Interviewer: The target is a bacterial addiction module antidote protein of the HigA family: MGEMINEEFLAPMRLTQGQLADAMGVSRKTINELCTNRRAITADTALMLATVFGNSPNFWLNLQQRNELWKALNTPKRRARIEKARPVAA

The starting antibody Fv, numbered sequentially along each chain, is: VH: QVQLVQSGAEVKKPGASVKVSCKASGYTFTDSYMNWMRQAPGQGLEWMGWILVRHDIPTYADKFQGRVTFTLDTSISTAYMELSRLRSDDTAVYYCARAKSGTMDLDYWGQGTLVTVSS VL: DVVMTQSPLSLPVTLGQPASISCRSSQSVLFINGDNNLHWYLQKPGQSPQLLIYLASNRASGVPDRFSGSGSGTDFTLKISRVEAEDVGVYYCMQARQDPLTFGQGTKLEIK

Predicted starting complex, target first:
Amino acid sequence: MGEMINEEFLAPMRLTQGQLADAMGVSRKTINELCTNRRAITADTALMLATVFGNSPNFWLNLQQRNELWKALNTPKRRARIEKARPVAA
Amino acid sequence: QVQLVQSGAEVKKPGASVKVSCKASGYTFTDSYMNWMRQAPGQGLEWMGWILVRHDIPTYADKFQGRVTFTLDTSISTAYMELSRLRSDDTAVYYCARAKSGTMDLDYWGQGTLVTVSS
Amino acid sequence: DVVMTQSPLSLPVTLGQPASISCRSSQSVLFINGDNNLHWYLQKPGQSPQLLIYLASNRASGVPDRFSGSGSGTDFTLKISRVEAEDVGVYYCMQARQDPLTFGQGTKLEIK
Repeated sequence: MGEMINEEFLAPMRLTQGQLADAMGVSRKTINELCTNRRAITADTALMLATVFGNSPNFWLNLQQRNELWKALNTPKRRARIEKARPVAA
Repeated sequence: QVQLVQSGAEVKKPGASVKVSCKASGYTFTDSYMNWMRQAPGQGLEWMGWILVRHDIPTYADKFQGRVTFTLDTSISTAYMELSRLRSDDTAVYYCARAKSGTMDLDYWGQGTLVTVSS
Repeated sequence: DVVMTQSPLSLPVTLGQPASISCRSSQSVLFINGDNNLHWYLQKPGQSPQLLIYLASNRASGVPDRFSGSGSGTDFTLKISRVEAEDVGVYYCMQARQDPLTFGQGTKLEIK
């Protein structure tokens, strides 16, 4: 997800993390943490990103949701716990 | 050699749905956005939305929210657009077009698919 | 929504003469990296649109150098230095600065 911001938006649009931080009114540390998956995209940052890039806040929130699902399924302890769930019998 | 080939023309009645396919070749399908536009007879172009292929994340224009769905089959490099509850003013040529980045310069377009909605 | 207004809507031109098409946006299309997210397309009769100019001033691959784009912010111009018969069609500007992506009404270029 963090690499996605770099690979799909920053690199192709020749935008630095510093320029993004300035546009959002946040620190460079905040942007670096978003880009390295150390900070979640919240409603506030989704709205800021949508303003900067001109797209929907829902795009950014959907990206965060997919990242959370991916992390859950690709963390062995979490996956093992999740796989214990069973469908409710009809 | 980038090519987008769309499915054939369709005739539909009001209230039905239509699903248009767009098969991509000559590039890495997952490294792109697929955009959908339409053009009513004698009219200009109207953007319907896009889908970020790698992550399967659609964005729909507000006008079409709730009626349009973008889907993918990456195993055959194909994007789909489904428009439901069709009305006569949905009669148009529907286009898919590729963008390589968020600047959305649409560098390759499909040939278009005429959808006619008539009672 | 960003409204894109093209002028003129109809453009009869003598073969070999210059042509100029104006595109004005209701809001700036300038992005923070200095690029203007404004693209030009040509739709020849019976064909799909094709990209001519991207980011206001860059010619797409295979586009002749008689086509040029200029402008910044809200005011943009497409110029053809010498019109050829193959240039006939409808020209559209499109902004991609923000959703929804919006097109101008189109300018129909024809040889008189």

Designer: All structures and binding effects here are computed and would need experiments to confirm them.

Interviewer: What does VL Phe31 to Leu do, in CDR-L1?

Designer: It is predicted to weaken binding greatly. Phe31 nestles against target Met13, Leu15, Val52 and Phe53, whereas the variant has no reliable pose. Leucine is also hydrophobic, so this patch probably needs the broad ring.

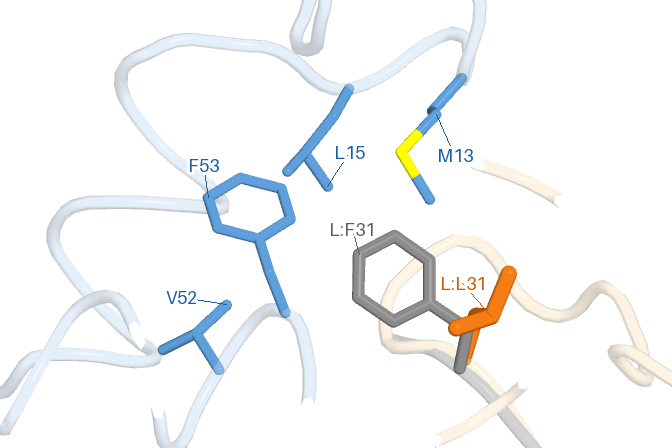
VL Phe31 (gray) to Leu (orange), overlaid on the baseline pose, with target Met13, Leu15, Val52 and Phe53 (blue). In every panel, a dashed line is a polar contact in that particular model; the text goes by what most predictions agree on, which may be fewer bonds.

Interviewer: And VL Phe31 to Tyr?

Designer: Predicted affinity is about the same, so Phe stays. Tyrosine still meets target Met13 and Phe53 and adds a hydrogen bond to the Phe53 backbone. It loses target Leu15 and Val52, though VL Asn33 picks up Leu15. The gains and losses seem to cancel.

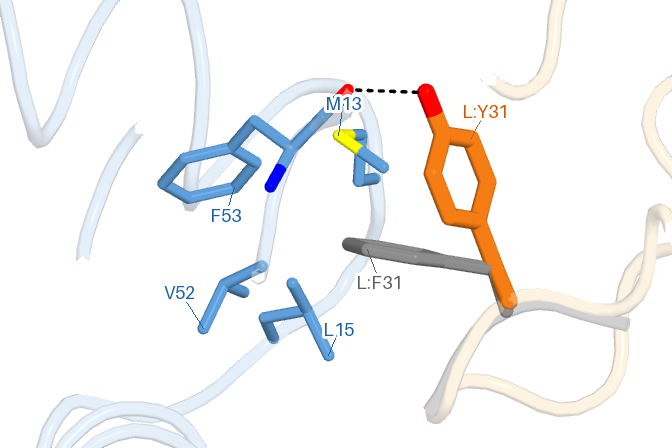
VL Phe31 to Tyr, with target Met13, Leu15, Val52 and Phe53.

Interviewer: In the same loop, what about VL Asn33 to Gly?

Designer: Predicted affinity decreases sharply. Asn33 hydrogen-bonds to the backbone of target Met13. Glycine has no side chain to do that and may loosen the loop, which could explain why no convincing complex emerges.

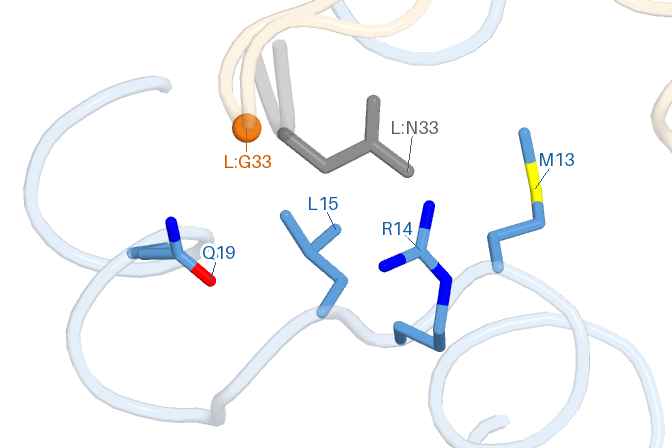
VL Asn33 to Gly on the baseline pose, with target Met13, Arg14 and Leu15.

Interviewer: How does VH Asp56 to Glu fare, in CDR-H2?

Designer: Expected binding hardly changes, and Asp remains. Both residues hydrogen-bond to target Arg66 through their own backbone, so side-chain length probably matters little.

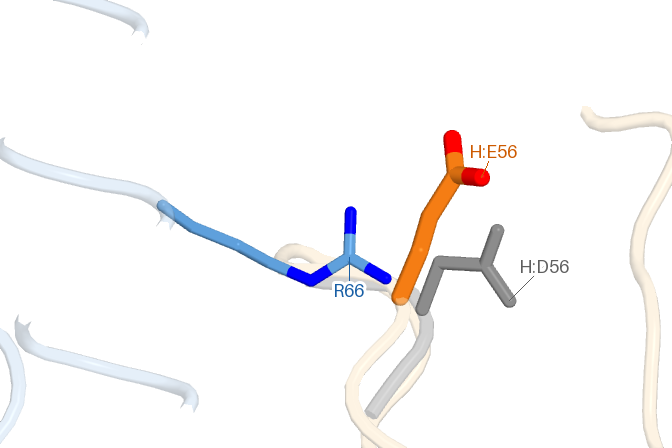
VH Asp56 to Glu, with target Arg66.

Interviewer: And VL Asp99 to Val, in CDR-L3?

Designer: That swap is predicted to strengthen binding and enters the baseline. Both residues make a backbone-to-backbone hydrogen bond with target Gly54 and rest against Asn55, so the contacts don't explain the gain. Valine may avoid the cost of partly burying a charge.

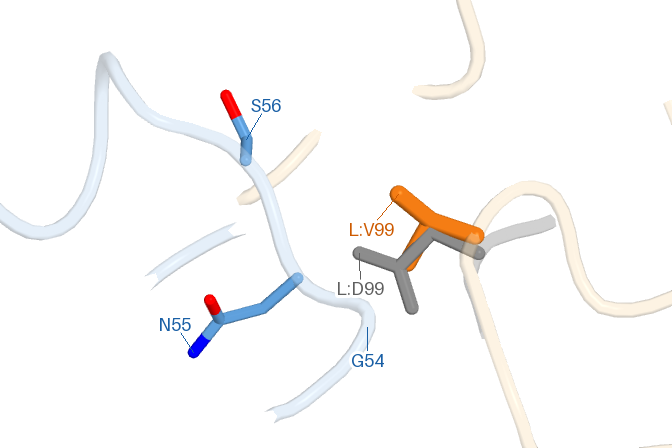
VL Asp99 to Val, with target Gly54, Asn55 and Ser56.

Interviewer: What about VH Arg54 to Tyr, in CDR-H2?

Designer: It is expected to hurt badly. Arg54 forms a salt bridge with target Glu8, and the variant cannot be placed with confidence. Neutral tyrosine presumably cannot replace that charge pairing.

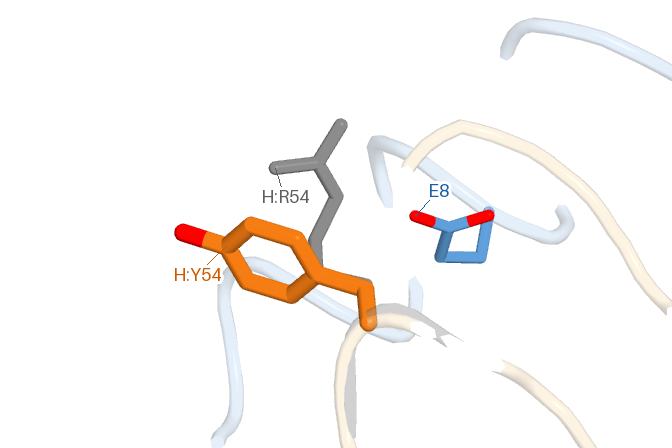
VH Arg54 to Tyr on the baseline pose, with target Glu8.

Interviewer: Suppose VH Leu52 to Ile, in CDR-H2, comes with VL Phe31 to Tyr and VL Asn33 to Leu?

Designer: Predicted affinity is far lower, with no dependable pose. In the baseline, Leu52 lies against target Phe59. Tyr31 alone is tolerated in the starting design, so suspicion falls on altered branching at 52 or the loss of Asn33's hydrogen bond, but neither is isolated.

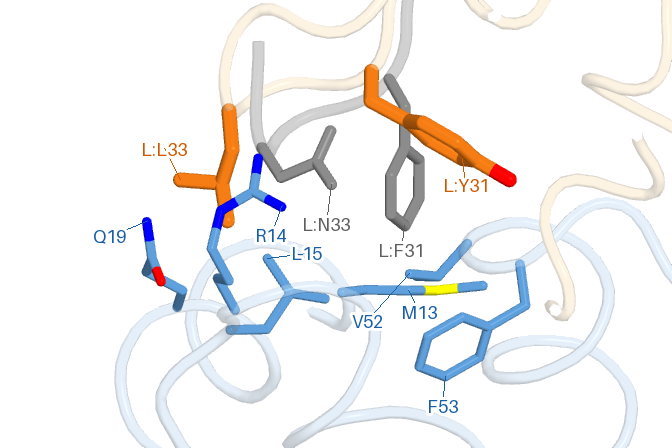
VL Phe31 to Tyr and Asn33 to Leu on the baseline pose, with target Met13, Leu15 and Phe53.

Interviewer: And VH Ile57 to Arg, in CDR-H2, with VL Phe31 to His and VL Ile32 to Leu?

Designer: The set is computed to be highly unfavorable, and its pose is unresolved. Ile57 covers target Phe59, Leu63 and Arg66, while Ile32 joins Phe31 at target Leu15. Arginine might repel Arg66, and histidine is more polar than phenylalanine, but no single swap can be blamed.

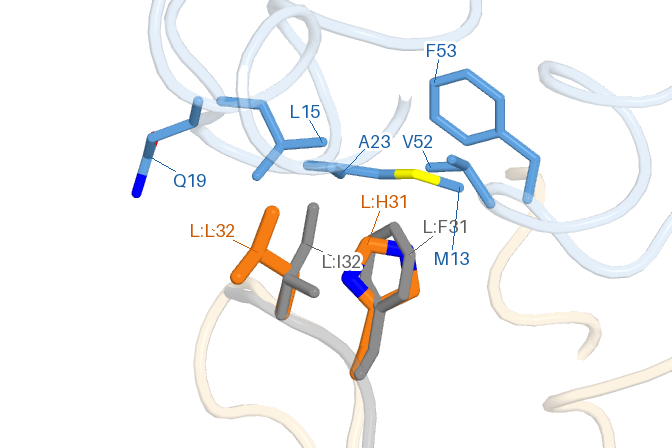
VL Phe31 to His and Ile32 to Leu on the baseline pose, with target Met13, Leu15 and Phe53.

Interviewer: What does VL Arg97 to Tyr do, in CDR-L3?

Designer: It is predicted to weaken binding severely. Arg97 hydrogen-bonds to the backbone of target Val52. The variant finds no credible placement, perhaps because a rigid ring cannot follow arginine's flexible path.

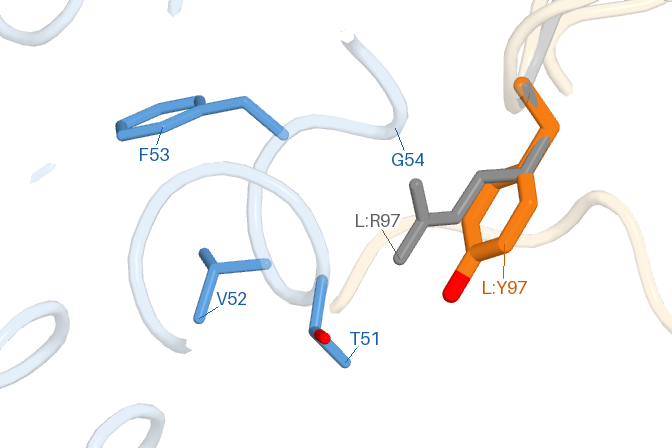
VL Arg97 to Tyr on the baseline pose, with target Thr51 through Gly54.

Interviewer: And VH Gly102 to Val, in CDR-H3?

Designer: Predicted affinity holds roughly level, so the baseline stands. Glycine only grazes target Met13, while valine presses against both Phe9 and Met13. There appears to be room here, though the added contact brings no clear benefit.

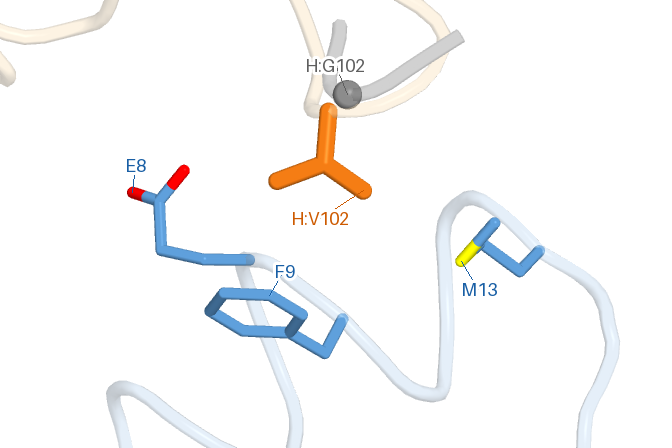
VH Gly102 to Val, with target Glu8, Phe9 and Met13.

Interviewer: What about combining VL Asn33 to Met, VL Gln98 to Tyr and VL Val99 to Asn?

Designer: Predicted affinity decreases steeply, and no trustworthy complex forms. Methionine lacks the amide that bonds to target Met13, while the other swaps alter residues lying against target Gly54 and Asn55. Any of them could contribute.

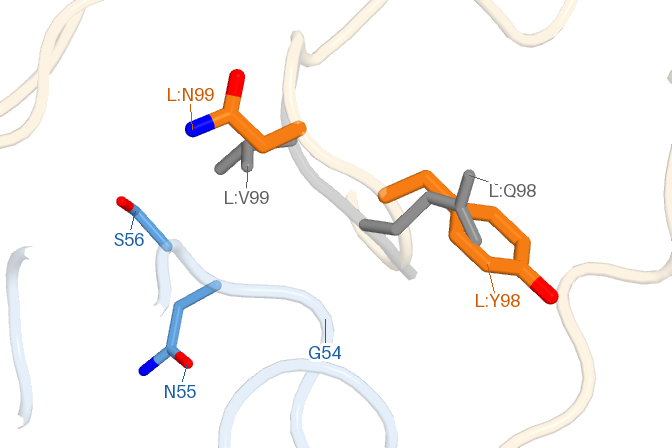
VL Gln98 to Tyr and Val99 to Asn on the baseline pose, with target Gly54 through Ser56.

Interviewer: And VL Gln98 to His alone?

Designer: That is expected to hurt a great deal. Gln98, in CDR-L3, sits against target Gly54, and with histidine the pose becomes uncertain. Contact with glycine means approaching the backbone closely, which may leave little room for a ring.

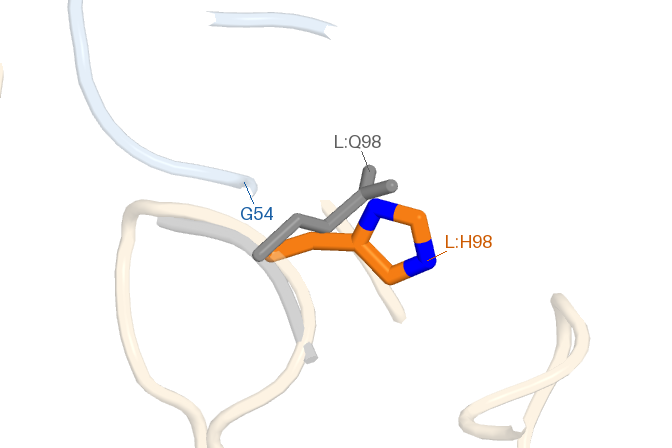
VL Gln98 to His on the baseline pose, with target Gly54.

Interviewer: How does VL Arg97 to Gln compare with the baseline?

Designer: Predicted affinity is lower. Glutamine merely brushes target Val52, Phe53 and Gly54, and the hydrogen bond to Val52 is gone. It can donate such bonds but is probably too short here.

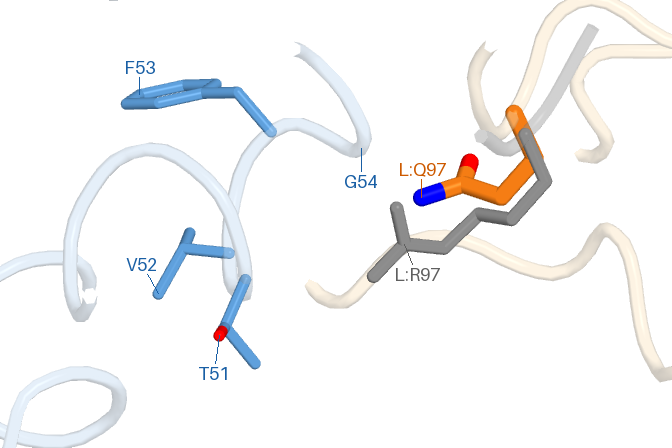
VL Arg97 to Gln, with target Thr51 through Gly54.

Interviewer: And VH Gly102 to Pro?

Designer: Predicted affinity increases, and proline joins the baseline. Where glycine skims target Met13, proline fits against Phe9, Pro12 and Met13. Since valine also adds contact without a gain, the difference may be reaching Pro12 or stiffening the loop.

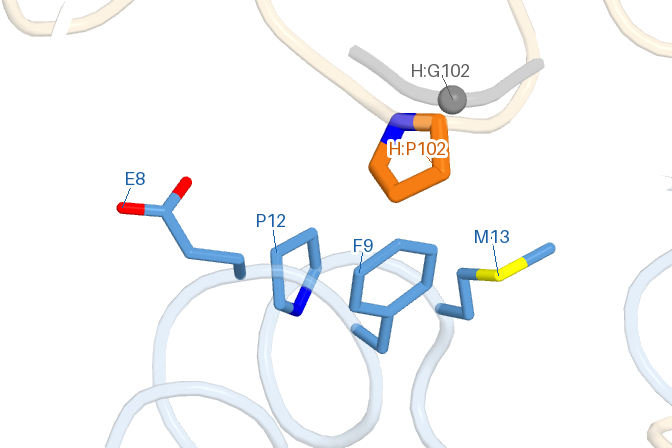
VH Gly102 to Pro, with target Phe9, Pro12 and Met13.

Interviewer: Beside it, what about VH Ser101 to Gly?

Designer: It is computed to be about neutral and isn't kept. Serine has only a glancing contact with target Pro12 and glycine has no lasting one, so there seems little to lose.

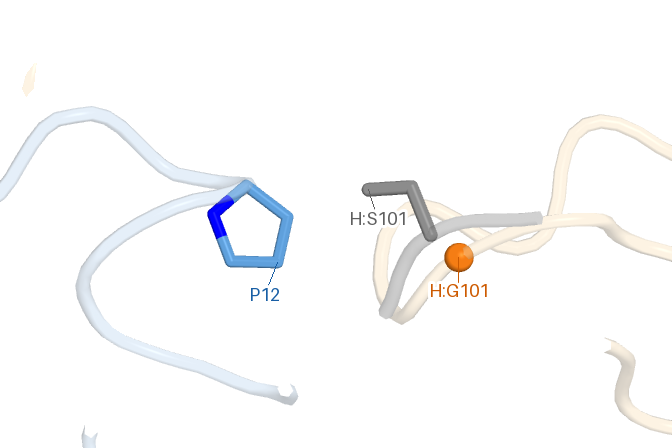
VH Ser101 to Gly, with target Pro12.

Interviewer: Suppose VH Leu52 to Arg and VH Ser101 to Thr come with VL Asn37 to Leu, in CDR-L1?

Designer: Together they are predicted to strengthen binding, and all three are carried forward. Arg52 keeps leucine's contact with target Phe59 and adds a salt bridge to Glu8. Thr101 settles against target Pro12, which serine only skirts. Leu37 lightly touches target Met13, where asparagine has no regular contact.

Nearby, VH His55 leaves target Met4, hydrogen-bonds to Glu8 and meets Phe59 and Leu63, while VH Ile57 loses target Arg66. The salt bridge is a plausible contributor, but the credit can't be divided.

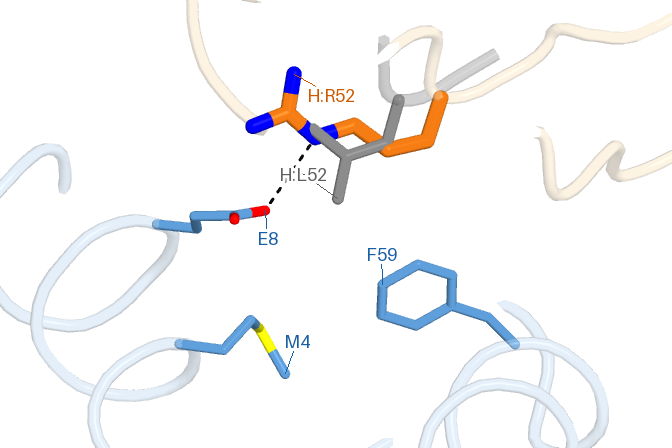
VH Leu52 to Arg, with target Met4, Glu8 and Phe59.

Interviewer: And VH Asp56 to Arg?

Designer: Predicted affinity is essentially unchanged, so Asp stays. In this baseline Asp56 has no persistent target contact, and arginine makes none either, which probably explains why reversing the charge is tolerated.

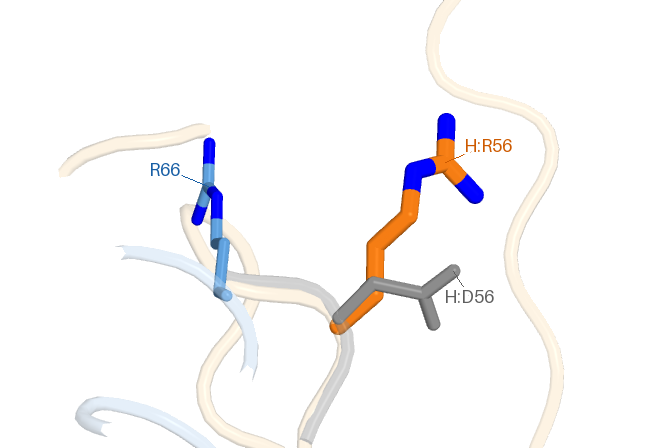
VH Asp56 to Arg, with target Arg66.

Interviewer: Which design ranks highest overall?

Designer: The one with VH Arg52, Thr101 and Pro102, plus VL Leu37 and Val99. Its predicted affinity is far higher than the starting design's, and its interface is modelled confidently. Its sequence is: VH: QVQLVQSGAEVKKPGASVKVSCKASGYTFTDSYMNWMRQAPGQGLEWMGWIRVRHDIPTYADKFQGRVTFTLDTSISTAYMELSRLRSDDTAVYYCARAKTPTMDLDYWGQGTLVTVSS VL: DVVMTQSPLSLPVTLGQPASISCRSSQSVLFINGDNLLHWYLQKPGQSPQLLIYLASNRASGVPDRFSGSGSGTDFTLKISRVEAEDVGVYYCMQARQVPLTFGQGTKLEIK

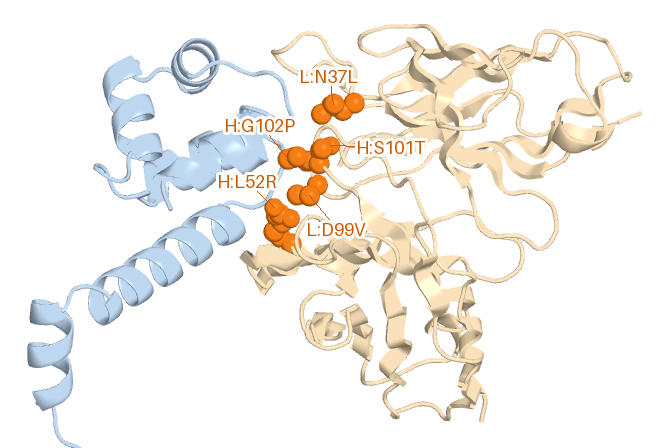
The whole complex, target pale blue and binder pale orange, with side chains that differ from the start as orange spheres.

Interviewer: What does this target want from a binder?

Designer: In VL, the predictions favor Phe or Tyr at 31, against the hydrophobic patch around target Met13 and Phe53. They favor Asn33 and Arg97 for hydrogen bonds to the target's backbone, Gln at 98, and Val over Asp at 99. VL Asp35 also pairs with target Arg14, though no variant tests it.

In VH, they favor Arg54 facing target Glu8, and Pro102 against target Phe9, Pro12 and Met13. Arg52 and Thr101 have support only as part of a combination. His55 and Ile57 cover target Phe59 and Leu63, while VH position 56 accepts either charge.

The predictions argue against removing the ring at VL 31, giving up those hydrogen bonds or the charge at VH 54, and putting rings at VL 97 or 98.